# Mutating a minibinder against ribonuclease H

The target was ribonuclease H from a Planctomycetota bacterium, possibly a single domain of it.

Target sequence: MTATKYCIWTDGACRGNPGHGGWAYIIRADDGTEDVCYDYDPSTTNNRMELTAVLEALRSIPEGSSAQLFSDSQYVVKGMSQWVAGWQKRNWRKADGKPVLNDDIWKRLVEIASSRKIQWNWVEAHAGQVENERCDALANRAIDEAP

Starting binder sequence: DSEILMALEEALRRVIRRRKERPRLRFMLRIYREGDFTVYTEVIIADFSPEEKERYREGFEEELRKIEERLGLRIRLEFDPEYPGLYFKVFVSR

All structures and binding changes described here were predicted by computer rather than measured.

## p.Glu9Asp and p.Arg30Lys

Together, p.Glu9Asp in the binder's first helix and p.Arg30Lys in its first strand were predicted to impair binding. Both mutations preserved charge while altering side-chain shape. Neither the starting design nor the variant could be placed reliably on the target, so contacts could not explain the decline. The starting design was retained.

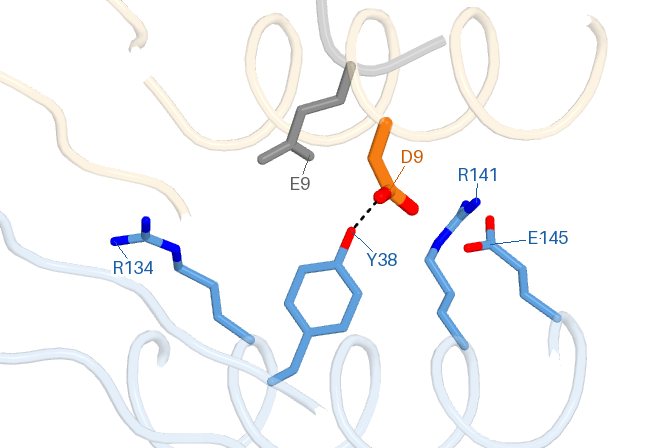
The binder's p.Glu9Asp mutation, with the old side chain in gray, the new one in orange, and target Tyr38, Arg134, Arg141 and Glu145 in blue. The close-ups each come from a single predicted structure, whose polar contacts are dashed; the text goes by what most predictions agree on, which may be fewer bonds.

## p.Leu25Gly and p.Phe27Gln

With p.Leu25Gly in a binder loop and p.Phe27Gln in the adjoining first strand, predicted binding was stronger. A credible complex emerged, in which binder Gln27 lay against target Tyr38 and hydrogen-bonded to it, both backbone to backbone and through a side chain. Binder Gly25 only grazed target Asp39.

Glutamine offers hydrogen-bonding groups that phenylalanine lacks, and glycine may have let the loop bend into place, but their contributions were not separated. Both were carried forward.

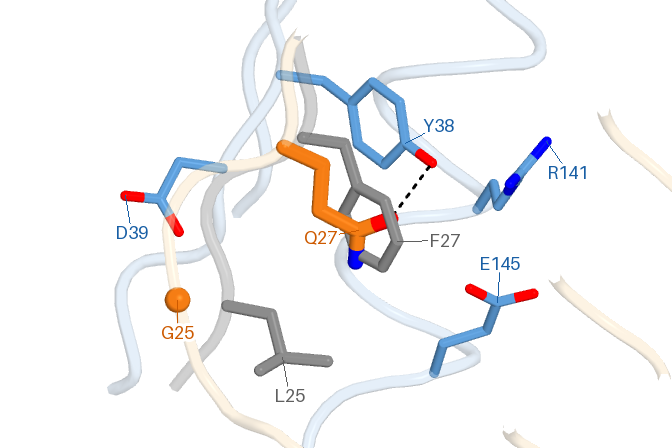
The p.Leu25Gly and p.Phe27Gln mutations with target Tyr38, Asp39, Arg141 and Glu145.

## p.Arg24Phe and p.Arg26Trp

The loop mutations p.Arg24Phe and p.Arg26Trp made predicted binding far weaker than in the best design so far. Binder Arg24 had touched target Pro147, while binder Arg26 had rested against target Trp23, Cys37 and Asp39 and formed salt bridges with Asp39 and Glu56. The variant had no reliable placement. Removing positive charge beside those acids was a plausible cause, though either mutation could have contributed. Both were discarded.

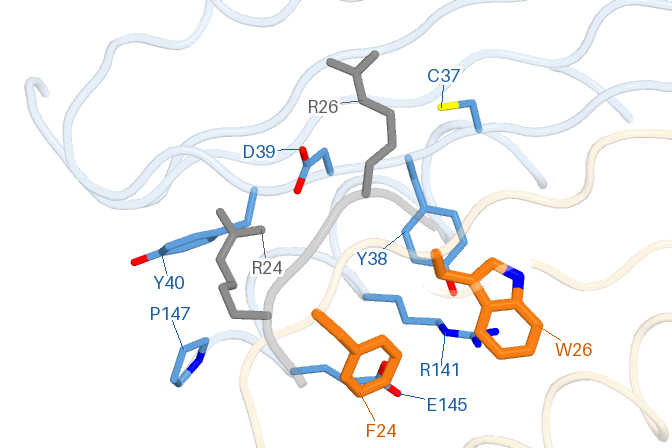
The p.Arg24Phe and p.Arg26Trp variant laid onto the earlier design's pose, with target Cys37, Tyr38, Asp39, Tyr40, Arg141, Glu145 and Pro147.

## p.Ser49Thr

Adding a methyl group to another binder loop through p.Ser49Thr was predicted to improve binding. Neither serine nor threonine touched the target consistently. Elsewhere, binder Leu29 gained packing against target Tyr38, and binder Ile31 lost its packing against target Glu34. These shifts did not clearly explain the gain, which may have been indirect. Thr49 was kept.

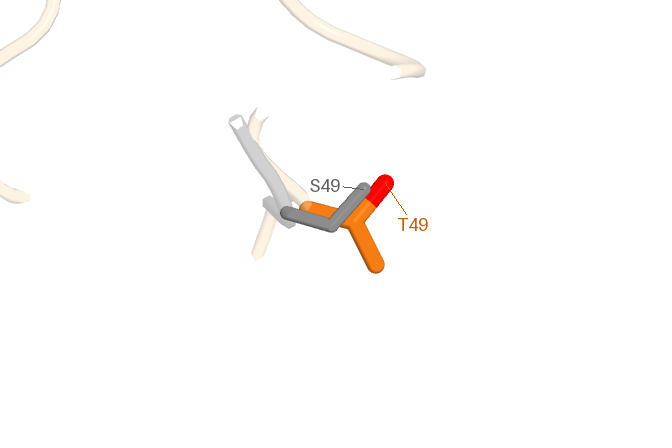
The p.Ser49Thr mutation, with no target residue near enough to be drawn.

## p.Arg24Tyr and p.Leu29Tyr

Combining p.Arg24Tyr in the loop with p.Leu29Tyr in the first strand left predicted binding essentially unchanged. Binder Tyr24 reached target Glu145 and Ala146 as well as Pro147. Binder Tyr29 preserved the backbone hydrogen bond and packing with target Val36, but exchanged contact with target Tyr38 for a hydrogen bond to Arg134. The new contacts brought no net benefit, and neither mutation was adopted.

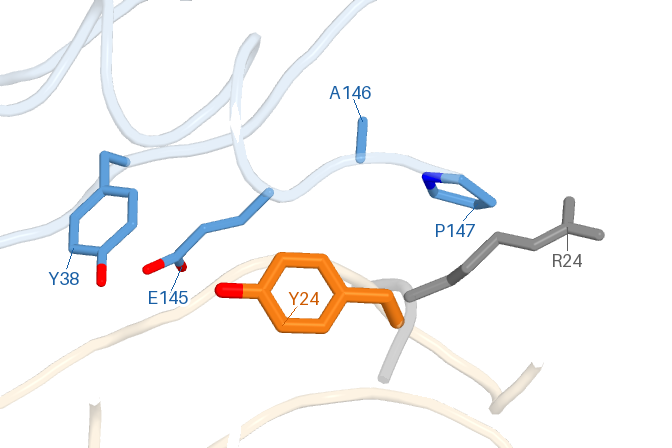
The p.Arg24Tyr mutation with target Tyr38, Glu145, Ala146 and Pro147.

## p.Met28Ser

In the binder's first strand, p.Met28Ser was predicted to impair binding severely. Methionine had packed against target Cys37, whereas the serine variant could not be docked with confidence. A short, polar side chain probably could not cover the surface that the long, nonpolar methionine had reached. Met28 stayed.

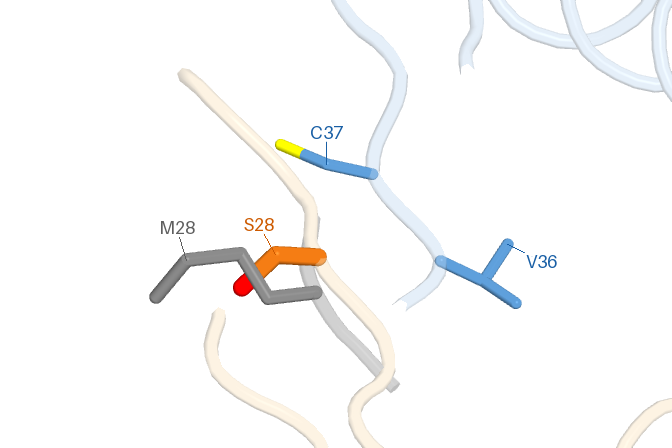
The p.Met28Ser mutation with target Val36 and Cys37.

## p.Arg26Met

After p.Arg26Met in the binder loop, predicted binding was much weaker, and the complex became uncertain. Methionine resembles arginine's flexible stem, but has no charge to pair with target Asp39 and Glu56. This single mutation suggested that a long side chain alone was insufficient at that acidic site. It was rejected.

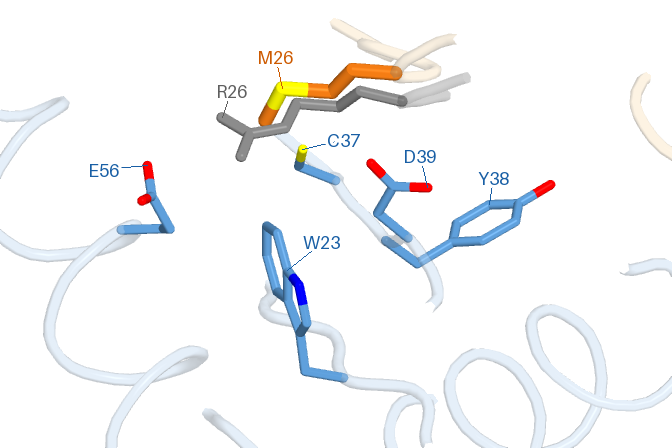
The p.Arg26Met mutation with target Trp23, Cys37, Tyr38, Asp39 and Glu56.

## p.Gly25Asn

The neighbouring loop mutation p.Gly25Asn sharply weakened predicted binding. Binder Gly25 had only brushed target Asp39, so direct contact hardly explained why the variant lacked a dependable placement. Glycine allows backbone angles that are difficult for other residues, and this freedom may have helped position binder Arg26 and Gln27. Gly25 was retained.

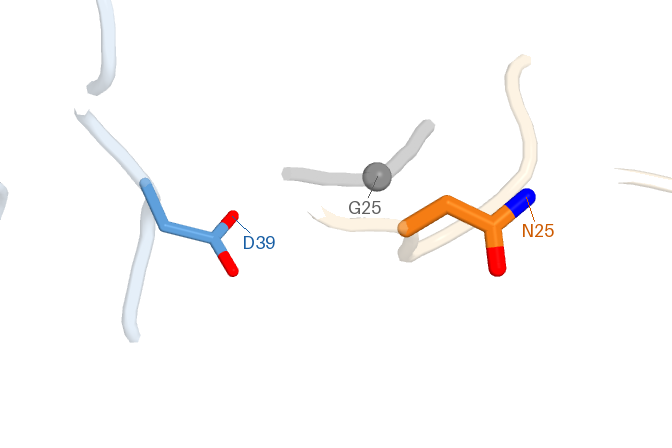
The p.Gly25Asn mutation with target Asp39.

## p.Arg13Asn and p.Arg24Glu

Pairing p.Arg13Asn in the first helix with p.Arg24Glu in the loop was predicted to impair binding greatly. Binder Arg13 had formed a salt bridge with target Glu145 and packed against both it and Arg141, despite the latter's like charge. Binder Arg24 had touched target Pro147.

No trustworthy complex remained. Both mutations made the binder more negative, which may have suited the target's acidic residues poorly, but neither could be blamed alone. Both were dropped.

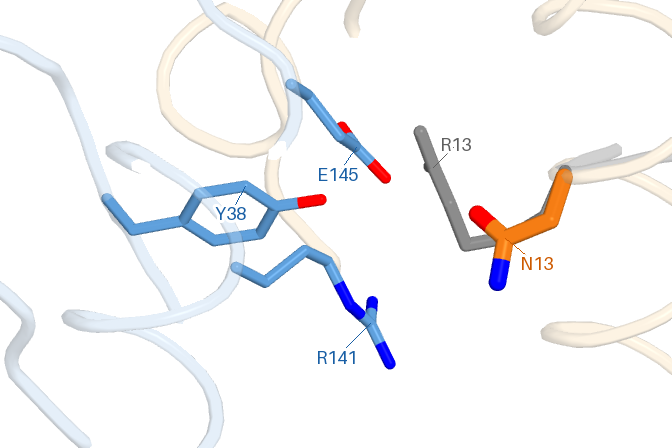
The p.Arg13Asn mutation, with the variant laid onto the earlier design's pose, beside target Tyr38, Arg141 and Glu145.

## p.Arg13Trp and p.Gln27Trp

With p.Arg13Trp in the first helix and p.Gln27Trp in the first strand, predicted binding was far weaker. In the best design so far, both binder positions engaged target Glu145, Arg13 through a salt bridge and Gln27 through a hydrogen bond. Gln27 also bonded to target Tyr38. The variant could not be positioned reliably, perhaps because bulky rings crowded this polar cluster. Neither tryptophan was kept.

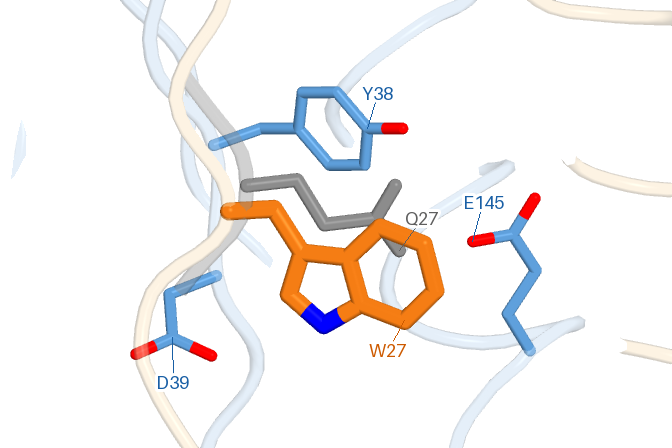
The p.Gln27Trp mutation with target Tyr38, Asp39 and Glu145.

## p.Leu29Asn

The first-strand mutation p.Leu29Asn was predicted to impair binding heavily. Binder Leu29 had made a backbone hydrogen bond with target Val36 and nestled against Val36 and Tyr38. With asparagine, no convincing arrangement was found. The residues are similar in size, so the polar amide was probably a poor substitute for leucine's nonpolar surface. Leu29 remained.

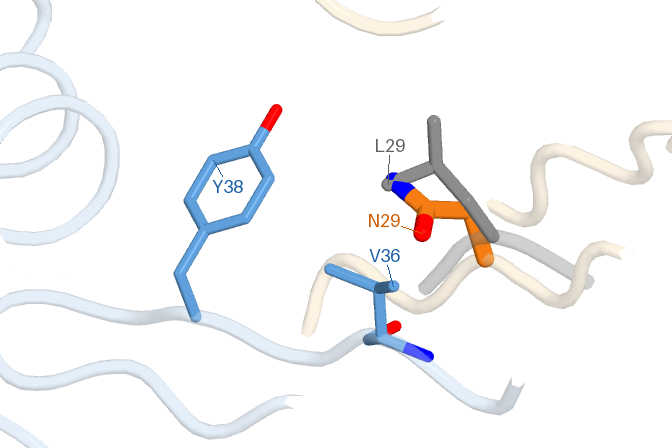
The p.Leu29Asn mutation with target Val36 and Tyr38.

## p.Arg26Lys

The charge-preserving loop mutation p.Arg26Lys made predicted binding much weaker. Binder Lys26 still lay against target Trp23, Cys37 and Asp39 and paired with Glu56, but the salt bridge to Asp39 disappeared. Binder Leu29 also lost contact with target Tyr38.

Alongside the methionine and tryptophan variants, this suggested that the site needed arginine's broad, charged guanidinium group, which can engage both acids at once. Arg26 was retained.

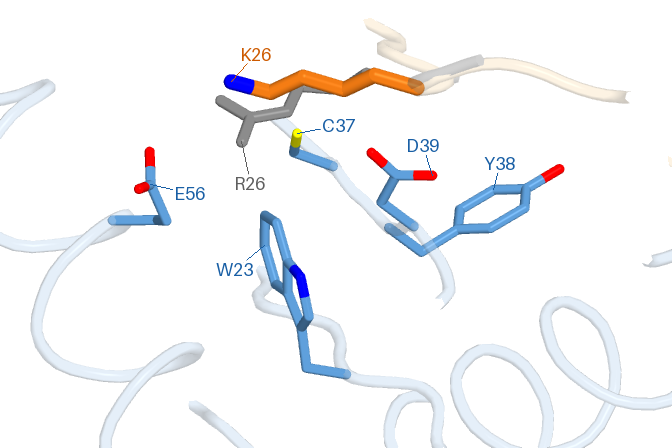
The p.Arg26Lys mutation with target Trp23, Cys37, Tyr38, Asp39 and Glu56.

## p.Glu42Phe

With p.Glu42Phe in the binder's second strand, predicted binding was stronger. Neither residue made lasting contact with the target. Binder Ile31 regained packing against target Glu34, while binder Arg13, Arg24 and Leu29 lost packing against target Glu145, Pro147 and Tyr38, respectively.

Those changes did not account for the improvement. Phenylalanine generally suits strands better than glutamate and may have steadied the binder's fold. It joined the best design so far.

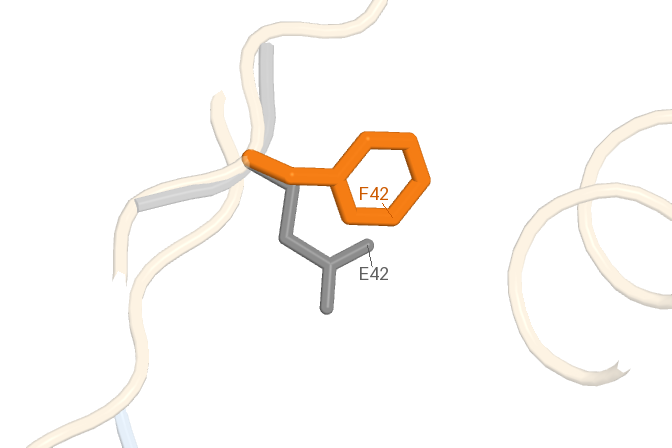
The p.Glu42Phe mutation, with no target residue close enough to appear.

## p.Leu29Phe and p.Arg30Val

The adjacent first-strand mutations p.Leu29Phe and p.Arg30Val were predicted to impair binding drastically. Binder Leu29 had packed and made a backbone bond with target Val36. Binder Arg30 had lain against target Thr33 and Asp35, forming a salt bridge with the latter.

The variant's placement was uncertain. Valine cannot form that bridge, and an aromatic residue had been tolerated at position 29 earlier, so losing Arg30 seemed the likelier cause, though it was not tested alone. Both mutations were discarded.

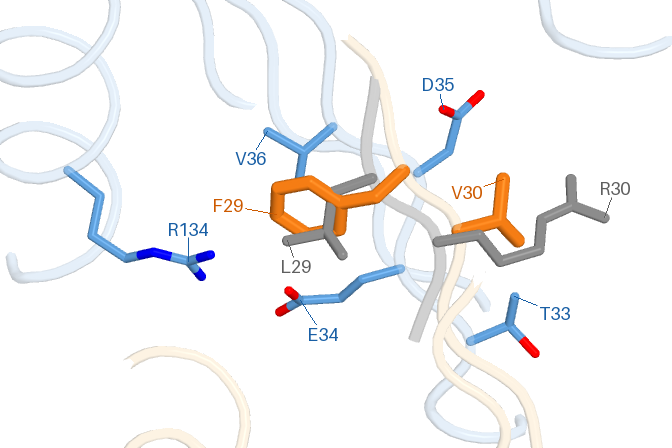
The p.Leu29Phe and p.Arg30Val mutations with target Thr33, Glu34, Asp35, Val36 and Arg134.

## p.Glu9Asp

On its own, p.Glu9Asp in the first helix was predicted to improve binding. Binder Glu9 had scarcely met target Arg141, whereas Asp9 formed a salt bridge with it. Binder Arg13 also gained a hydrogen bond to target Tyr38. The shorter side chain apparently placed its charge more favorably, and it was kept.

The same mutation had earlier been part of a setback, but there it came with p.Arg30Lys, in a design that lacked a well-defined interface.

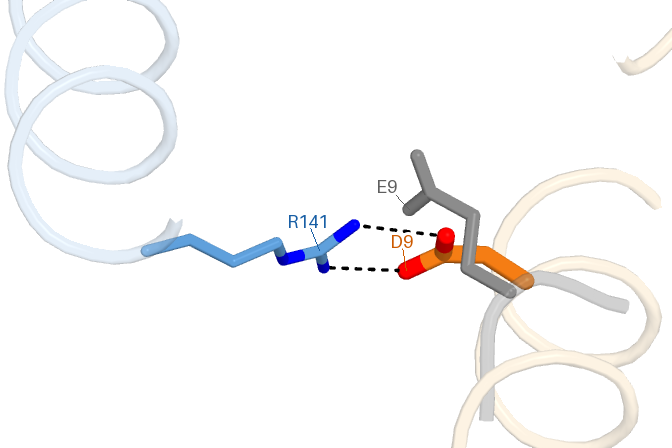
The p.Glu9Asp mutation with target Arg141.

## p.Leu29Ala

Trimming a first-strand side chain through p.Leu29Ala weakened predicted binding. Binder Ala29 preserved the backbone hydrogen bond to target Val36 but no longer packed against it. This suggested that side-chain coverage added something beyond strand pairing. Leu29 was retained.

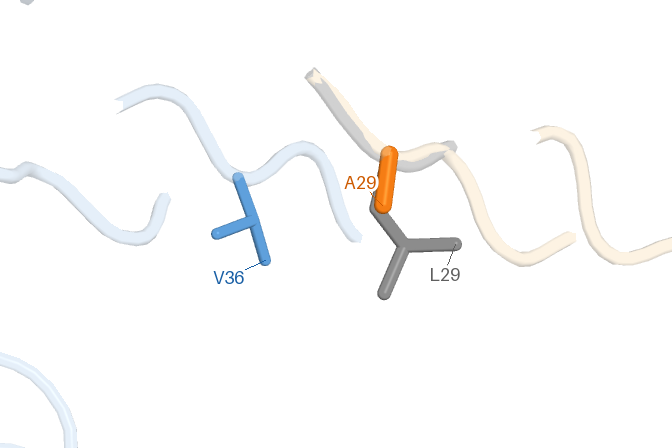
The p.Leu29Ala mutation with target Val36.

## The resulting design

The overall best design carried p.Glu9Asp, p.Leu25Gly, p.Phe27Gln, p.Glu42Phe and p.Ser49Thr. Its predicted binding was far stronger than that of the starting design, and its interface was modelled with confidence.

Final binder sequence: DSEILMALDEALRRVIRRRKERPRGRQMLRIYREGDFTVYTFVIIADFTPEEKERYREGFEEELRKIEERLGLRIRLEFDPEYPGLYFKVFVSR

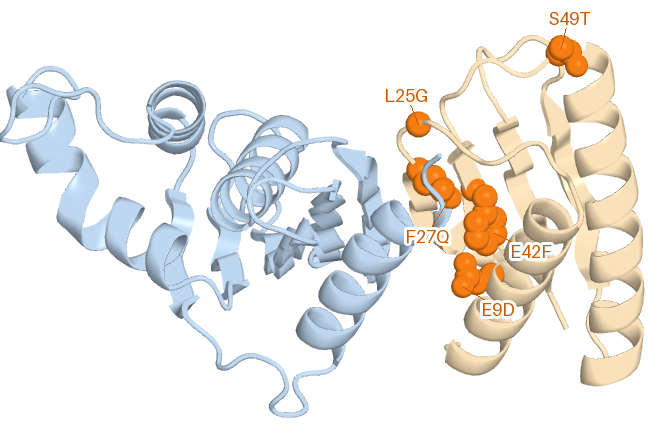
The whole final complex, with the target in pale blue, the binder in pale orange, and side chains that differ from the start as orange spheres.

## What this target wants from a binder

The predictions favored a binder strand paired with a target strand, with backbone hydrogen bonds from binder Gln27, Leu29 and Ile31 to target Tyr38, Val36 and Glu34, respectively. Along the binder strand, they favored hydrogen-bonding glutamine at 27, nonpolar methionine at 28 against target Cys37, and enough hydrophobic bulk at 29 to cover target Val36. Binder Tyr32 added packing against target Thr33.

Complementary charges surrounded this pairing. The clearest preference was for arginine at binder position 26, bridging target Asp39 and Glu56. Binder Arg30 paired with target Asp35, while binder Asp9 and Arg13 met target Arg141 and Glu145. Glycine at 25, phenylalanine at 42 and threonine at 49 were also favored, probably for indirect reasons.

The predictions argued against replacing binder Arg26, even with lysine, against asparagine at 25, and against small or short polar side chains at 28 and 29. Removing Arg13 or Arg30, or placing tryptophan at 27, also looked unfavorable, although that evidence came only from paired mutations.